Designing a minibinder for a SEC-C domain-containing protein

The surface this minibinder covers is a largely helical face of a SEC-C domain-containing protein from Eubacteriaceae, where aromatic and aliphatic side chains lie among charged ones. The binder has 64 residues and three helices. All structures and binding effects described here are computed, and none has been measured.

Target sequence: MSLYADWKQTIEDNSQTAAGQRAFWDGFCEREKHIYEDLLGRQEARVTGTVAAFAKKYAMPETEILGFLDGISESLTNAPPTLDEVTADREWILDIDWEKLYWNMVKVPAPWLYELPQWEGILSADRRKAIYKKCRARNTVIKEQKVGRNDPCPCGSGKKYKKCCGRI

Starting binder: DDDDEIEEAIEILEDLREEFEEEATSEVFSKTIKFIRYLVRTGLDENPRIQEAAQQLLKAFFRQ

Backbone model:
Amino acid sequence: MSLYADWKQTIEDNSQTAAGQRAFWDGFCEREKHIYEDLLGRQEARVTGTVAAFAKKYAMPETEILGFLDGISESLTNAPPTLDEVTADREWILDIDWEKLYWNMVKVPAPWLYELPQWEGILSADRRKAIYKKCRARNTVIKEQKVGRNDPCPCGSGKKYKKCCGRI
Amino acid sequence: DDDDEIEEAIEILEDLREEFEEEATSEVFSKTIKFIRYLVRTGLDENPRIQEAAQQLLKAFFRQ
């Protein structure tokens, strides 16, 4: 059984009650935030590590490091780790695309991450504002117009909104 | 408006479930988990309708 399978099992085990789920995700989000504070503070786009080393450094279970790897996988310039193949001691390399990372944090949205003060050393305030406005402009159509998710997308693509501009 | 946020969250959870039913991928799982984290961090997960929608979606994932 892979660490990624164990991560999914951990999520399932903690999803039995609303209160348990809330406590689990709030704790995980705080612990994962500490990883991002460190990575953003160091400002180095290339990050190498192992699950064991990161778990020790950030005082997290090894399974939660798989949650971090899963979360950052779409924000890289290199191929992400194959999550089912990651073991505790296998080395991985993350070549972080800072603009993709910021965009993806806004897209969720994850204000506890995209509002981190450490972003000031990585992307200028003007650049962060531009990314934020562009990403939120996609979402503003949803909020202001009440576009049905099965309606034709307002961009004119001919796709359903949920399959085009309304994709999460 | 709180009602608007609640309805939007439910629609997103329903779309994720529909996407899962069309193609049960790890990408859909990851999107679902990220959105659930958002619901928890904003307190929207305290709404009973959102709780039900999220639980139904997670149950579908763990039965695969």

Each variant makes changes to the binder and is compared with the reference, the best design so far, which is initially the starting binder.

What does E22A/Q51L do, in helices 1 and 3?

Prediction: The modelled interface deteriorates. Alanine gives up the salt bridge to target K163, while leucine rests against target A18 as glutamine did. Either the lost charge pair or the lost polar group could be responsible.

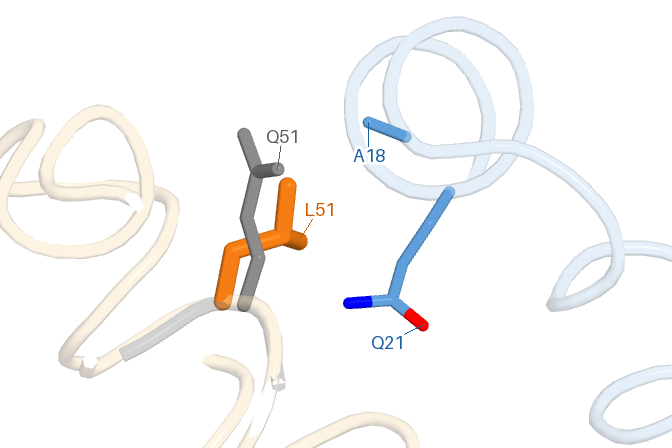
Q51L beside target A18 and Q21, with the old side chain gray, the new one orange and target residues blue. Only one of the repeated predictions is pictured each time, with dashes for its possible hydrogen bonds; the text goes by what most predictions agree on, which may be fewer bonds.

How does I33L/F35V fare in helix 2?

Prediction: The calculation sees little difference. Leucine keeps isoleucine's hydrophobic contacts with target I11 and W25, and valine loses only a glancing touch on target V108. The reference stays.

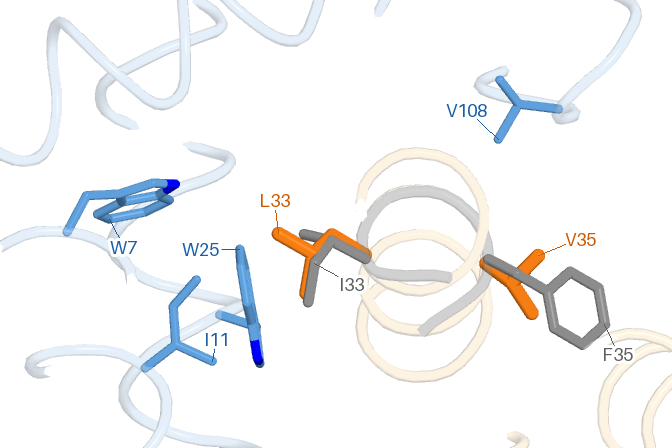
I33L/F35V with target W7, I11, W25 and V108.

What follows from I12S/R41N, in helices 1 and 2?

Prediction: This variant is disfavored. Binder R41 forms salt bridges with target D26 and E30 and lies against C29 and W112, whereas the short, neutral asparagine retains only W112. That loss probably outweighs serine's closer contact with target I168 and new salt bridges from helix 1.

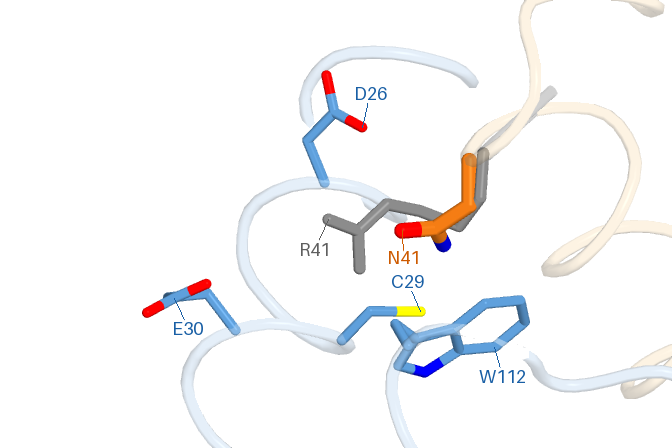
R41N with target D26, C29, E30 and W112.

How does the model respond to E27G/F62T, in helices 2 and 3?

Prediction: The interface deteriorates sharply. Binder F62 covers target I11 and E12, but threonine reaches only E12, suggesting that a useful hydrophobic contact is gone. Position 27 has no lasting contact either way, though glycine could destabilize its helix.

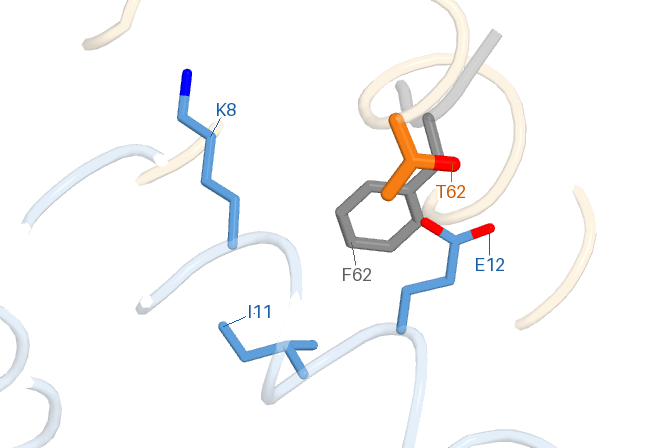
F62T with target K8, I11 and E12.

What about E8K/R37K, in helices 1 and 2?

Prediction: The modelled interface improves, and this becomes the reference. Binder K37 keeps arginine's salt bridge to target E32 and its contacts with W25, F28 and C29, and adds W112. Lysine seems well suited to lying among these rings with its charge near an acid. Binder K34 also gains a hydrogen bond to the backbone of target G71, and binder D15 a salt bridge to target K162. The new binder K8 sits near the similarly charged target K143, which offers no obvious benefit, but neither change is tested alone.

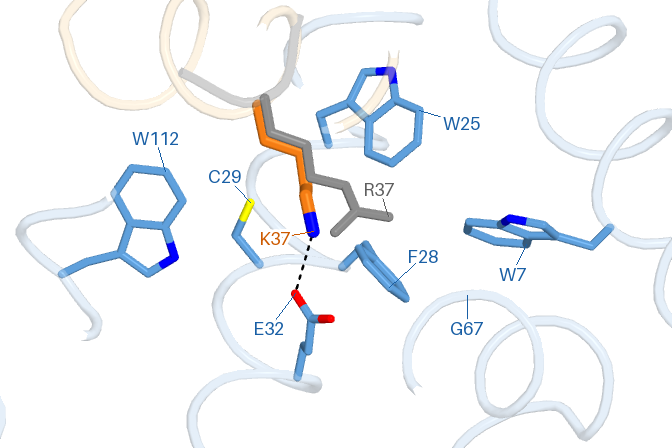
R37K with target W7, W25, F28, C29, E32, G67 and W112.

What happens with V40F/Q51R, in helices 2 and 3?

Prediction: The calculation disfavors the pair. Phenylalanine keeps valine's contacts with target R22 and W25 but trades D26 for Q21. Arginine leaves target A18 and approaches the positive R22, and binder D15 loses its bridge to target K162. Repulsion may contribute.

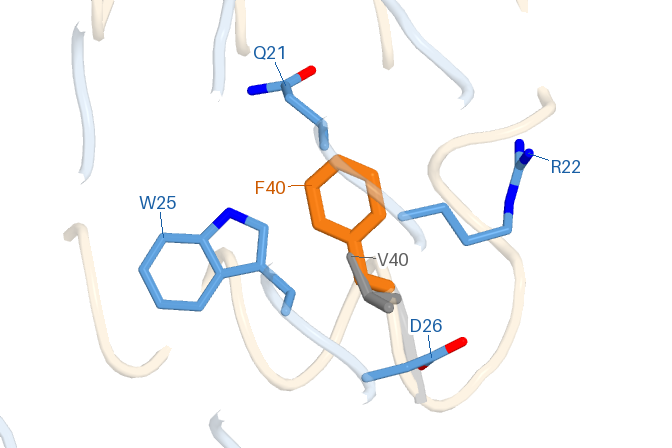
V40F with target Q21, R22, W25 and D26.

Does I12V/E27D, shortening side chains in helices 1 and 2, matter?

Prediction: The outcome is about level, so the reference stands. Valine drops the contact with target I168, apparently at little cost. Aspartate, like glutamate, leaves a negative charge near target E74.

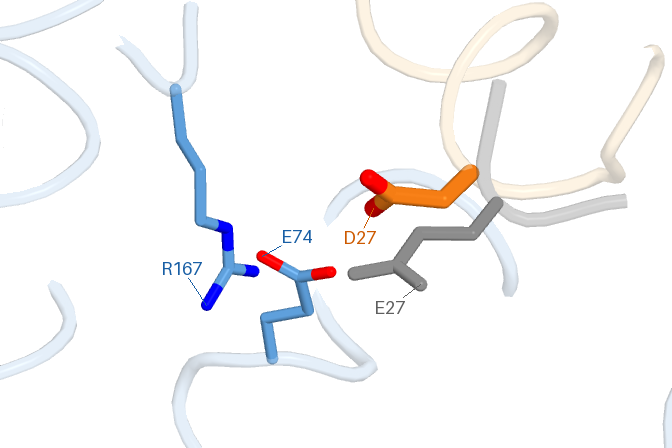
E27D with target E74 and R167.

Where does K37R/R41F, within helix 2, lead?

Prediction: It is strongly disfavored. The restored arginine at 37 touches the same residues as lysine. Phenylalanine at 41 meets target P111 and W112 but cannot form salt bridges with D26 and E30. Their loss is the likelier cause, though the reversal at 37 may add to it.

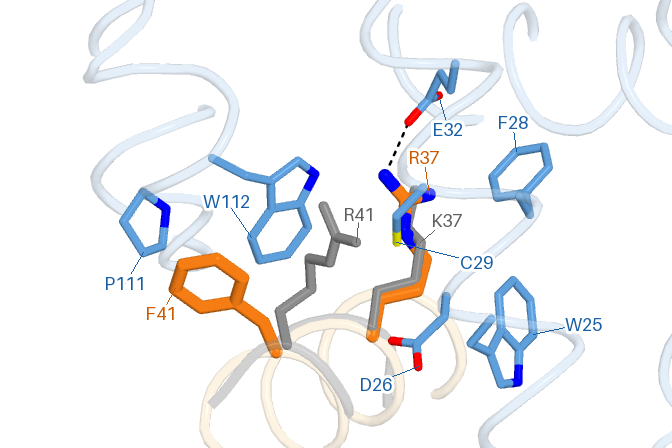
K37R/R41F with target W25, D26, F28, C29, E32, P111 and W112.

What is the effect of E22W/V40R, in helices 1 and 2?

Prediction: The modelled interface holds steady, and neither change is kept. Tryptophan forfeits salt bridges to target K160 and K163. Binder R40 pairs with target D26, but binder R41 loses that same partner, so the bridge in effect changes hands. R40 also brings positive charge near target R22.

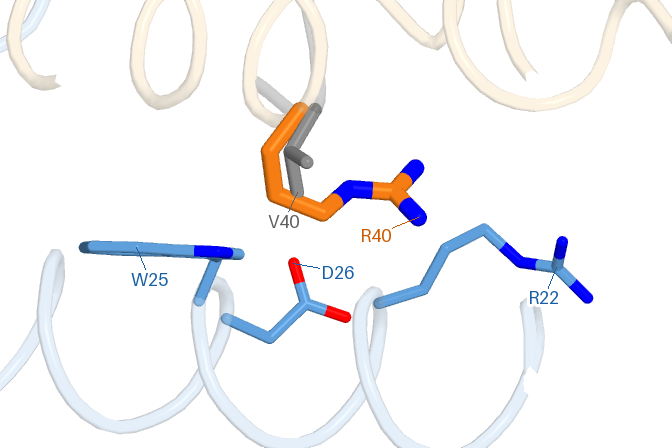
V40R with target R22, W25 and D26.

What if helix 1 receives D15N/E22Q?

Prediction: There is no clear shift, and the reference remains. Replacing the acids with neutral amides removes salt bridges to target R149, K160, K162 and K163. These charge pairs with the target's C-terminal region therefore seem to contribute little.

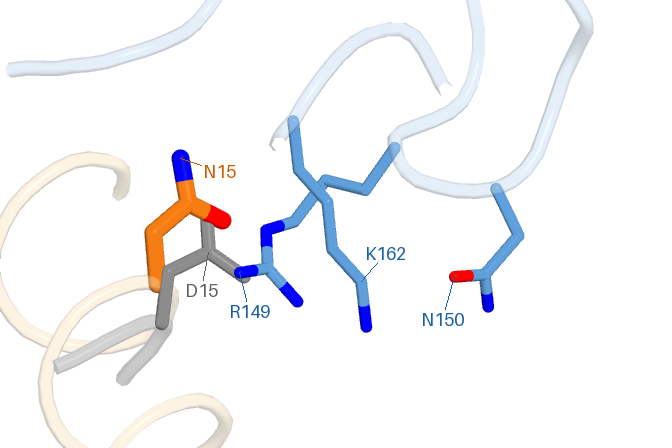
D15N with target R149, N150 and K162.

How is E22V/R41E, in helices 1 and 2, judged?

Prediction: The calculation strongly disfavors it. No reliable bound arrangement emerges, so its contacts cannot be read. In the reference geometry, glutamate at 41 would face the acidic target D26 and E30. Repulsion there is the plausible explanation, since other variants lose the charge at binder position 22 without an overall penalty.

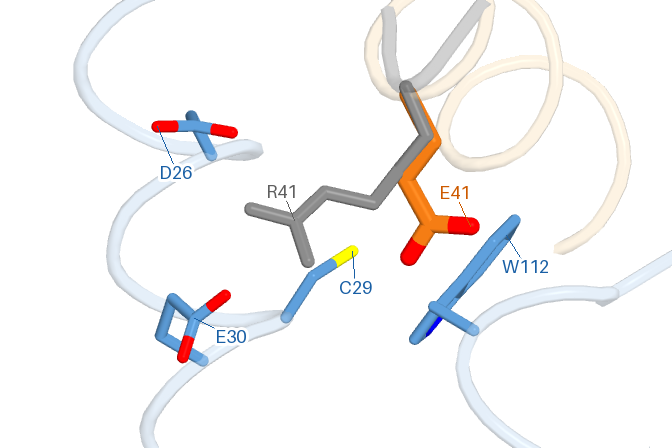
R41E laid onto the reference pose, with target D26, C29, E30 and W112.

What comes of I33V/A54L, in helices 2 and 3?

Prediction: This pair is favored and becomes the reference, joining E8K/R37K. Valine keeps target W25 but lets go of I11, and leucine just grazes target Q21. The backbone of binder V40 gains a hydrogen bond to target R22, and binder D45 now also lies against R22, while helix 1 loses salt bridges. The binder may settle differently, but the contacts do not clearly explain the gain or assign it to either change.

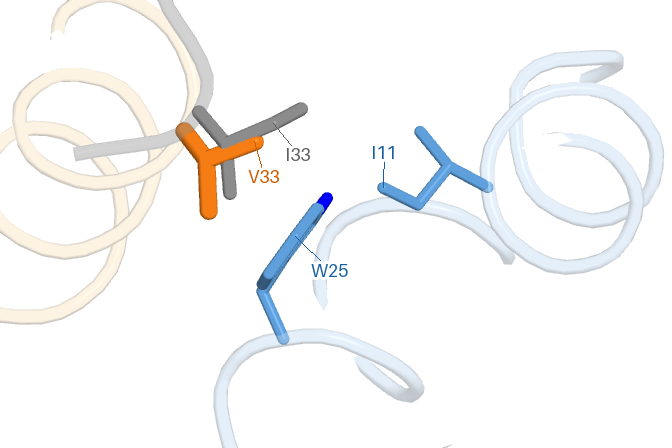
I33V with target I11 and W25.

How does V40L/F62D perform, in helices 2 and 3?

Prediction: The modelled interface deteriorates greatly. Aspartate loses phenylalanine's contacts with target K8 and I11 and puts a negative charge beside E12, probably the main problem. Leucine keeps target R22 and W25 but loses D26, whose salt bridge with binder R41 also disappears.

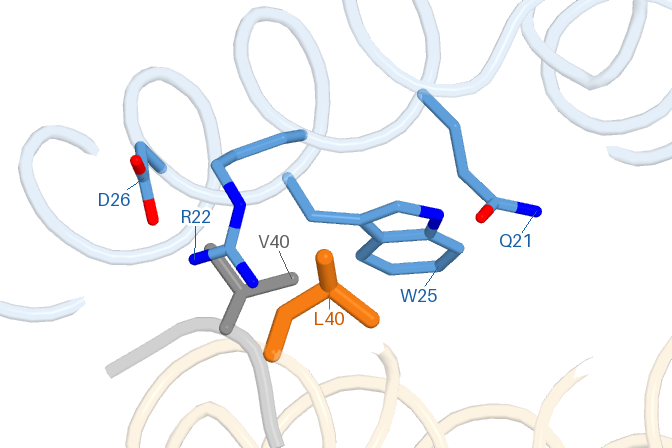
V40L with target Q21, R22, W25 and D26.

What does Y38R/F62L bring to helices 2 and 3?

Prediction: The result is disfavored. Arginine keeps tyrosine's contact with target P109 and adds a hydrogen bond to the backbone of V108. Leucine, although hydrophobic, touches only target E12. Like threonine and aspartate, it misses I11, which suggests that phenylalanine's size and shape matter.

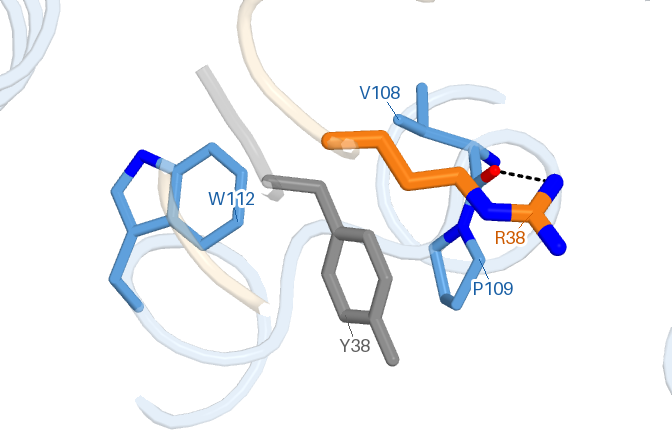
Y38R with target V108, P109 and W112.

And S26Q/V40F, both in helix 2?

Prediction: The calculation finds it roughly equal to the reference, which is retained. Glutamine reaches target Y4, where serine had no lasting contact. Phenylalanine again trades target D26 for Q21, and its backbone lacks the hydrogen bond to R22. Gains and losses may cancel.

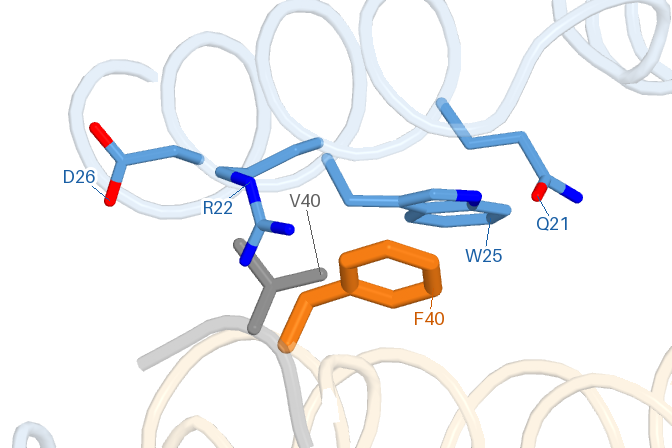
V40F alongside target Q21, R22, W25 and D26.

What does V40F/Q51R do on the reference that now carries I33V/A54L?

Prediction: The modelled interface is essentially unchanged, and the pair is not adopted. Phenylalanine touches target Q21, R22 and W25 as before, but arginine now brushes target A18 without crowding R22. That may be why the earlier penalty is absent, and it suggests that a change's effect depends on the surrounding design.

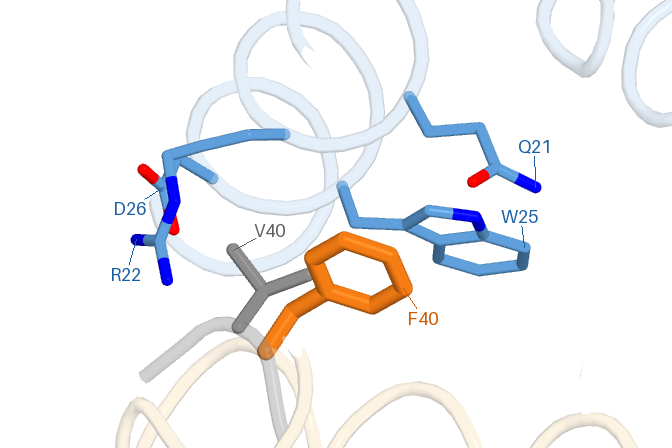
V40F near target Q21, R22, W25 and D26.

The best design overall carries E8K/I33V/R37K/A54L. The calculation strongly favors it over the start and models its interface with confidence.

Final binder: DDDDEIEKAIEILEDLREEFEEEATSEVFSKTVKFIKYLVRTGLDENPRIQEALQQLLKAFFRQ

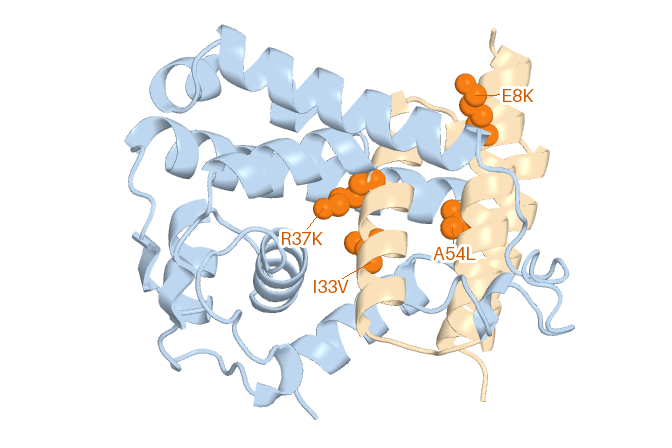
The final complex, with the target pale blue, the binder pale orange and side chains that differ from the start as orange spheres.

The predictions favor an interface carried by binder helix 2. Position 41 suits arginine, long and positive enough to pair with target D26 and E30 while lying against C29 and W112. Lysine at 37 lies among target W25, F28 and W112 and pairs with E32, and an aliphatic residue at 33 meets W25. In helix 3, position 62 suits phenylalanine over target K8, I11 and E12. Binder F29 against target I11, and binder D45 and E46 against target R22, support the modelled interface but are never varied.

Position 40 can accept larger side chains without a net gain, and the helix 1 salt bridges appear dispensable. With the caution that every change comes in a pair, the predictions argue against neutral or acidic residues at 41, smaller or acidic ones at 62, and a positive charge at 51 where it would crowd target R22.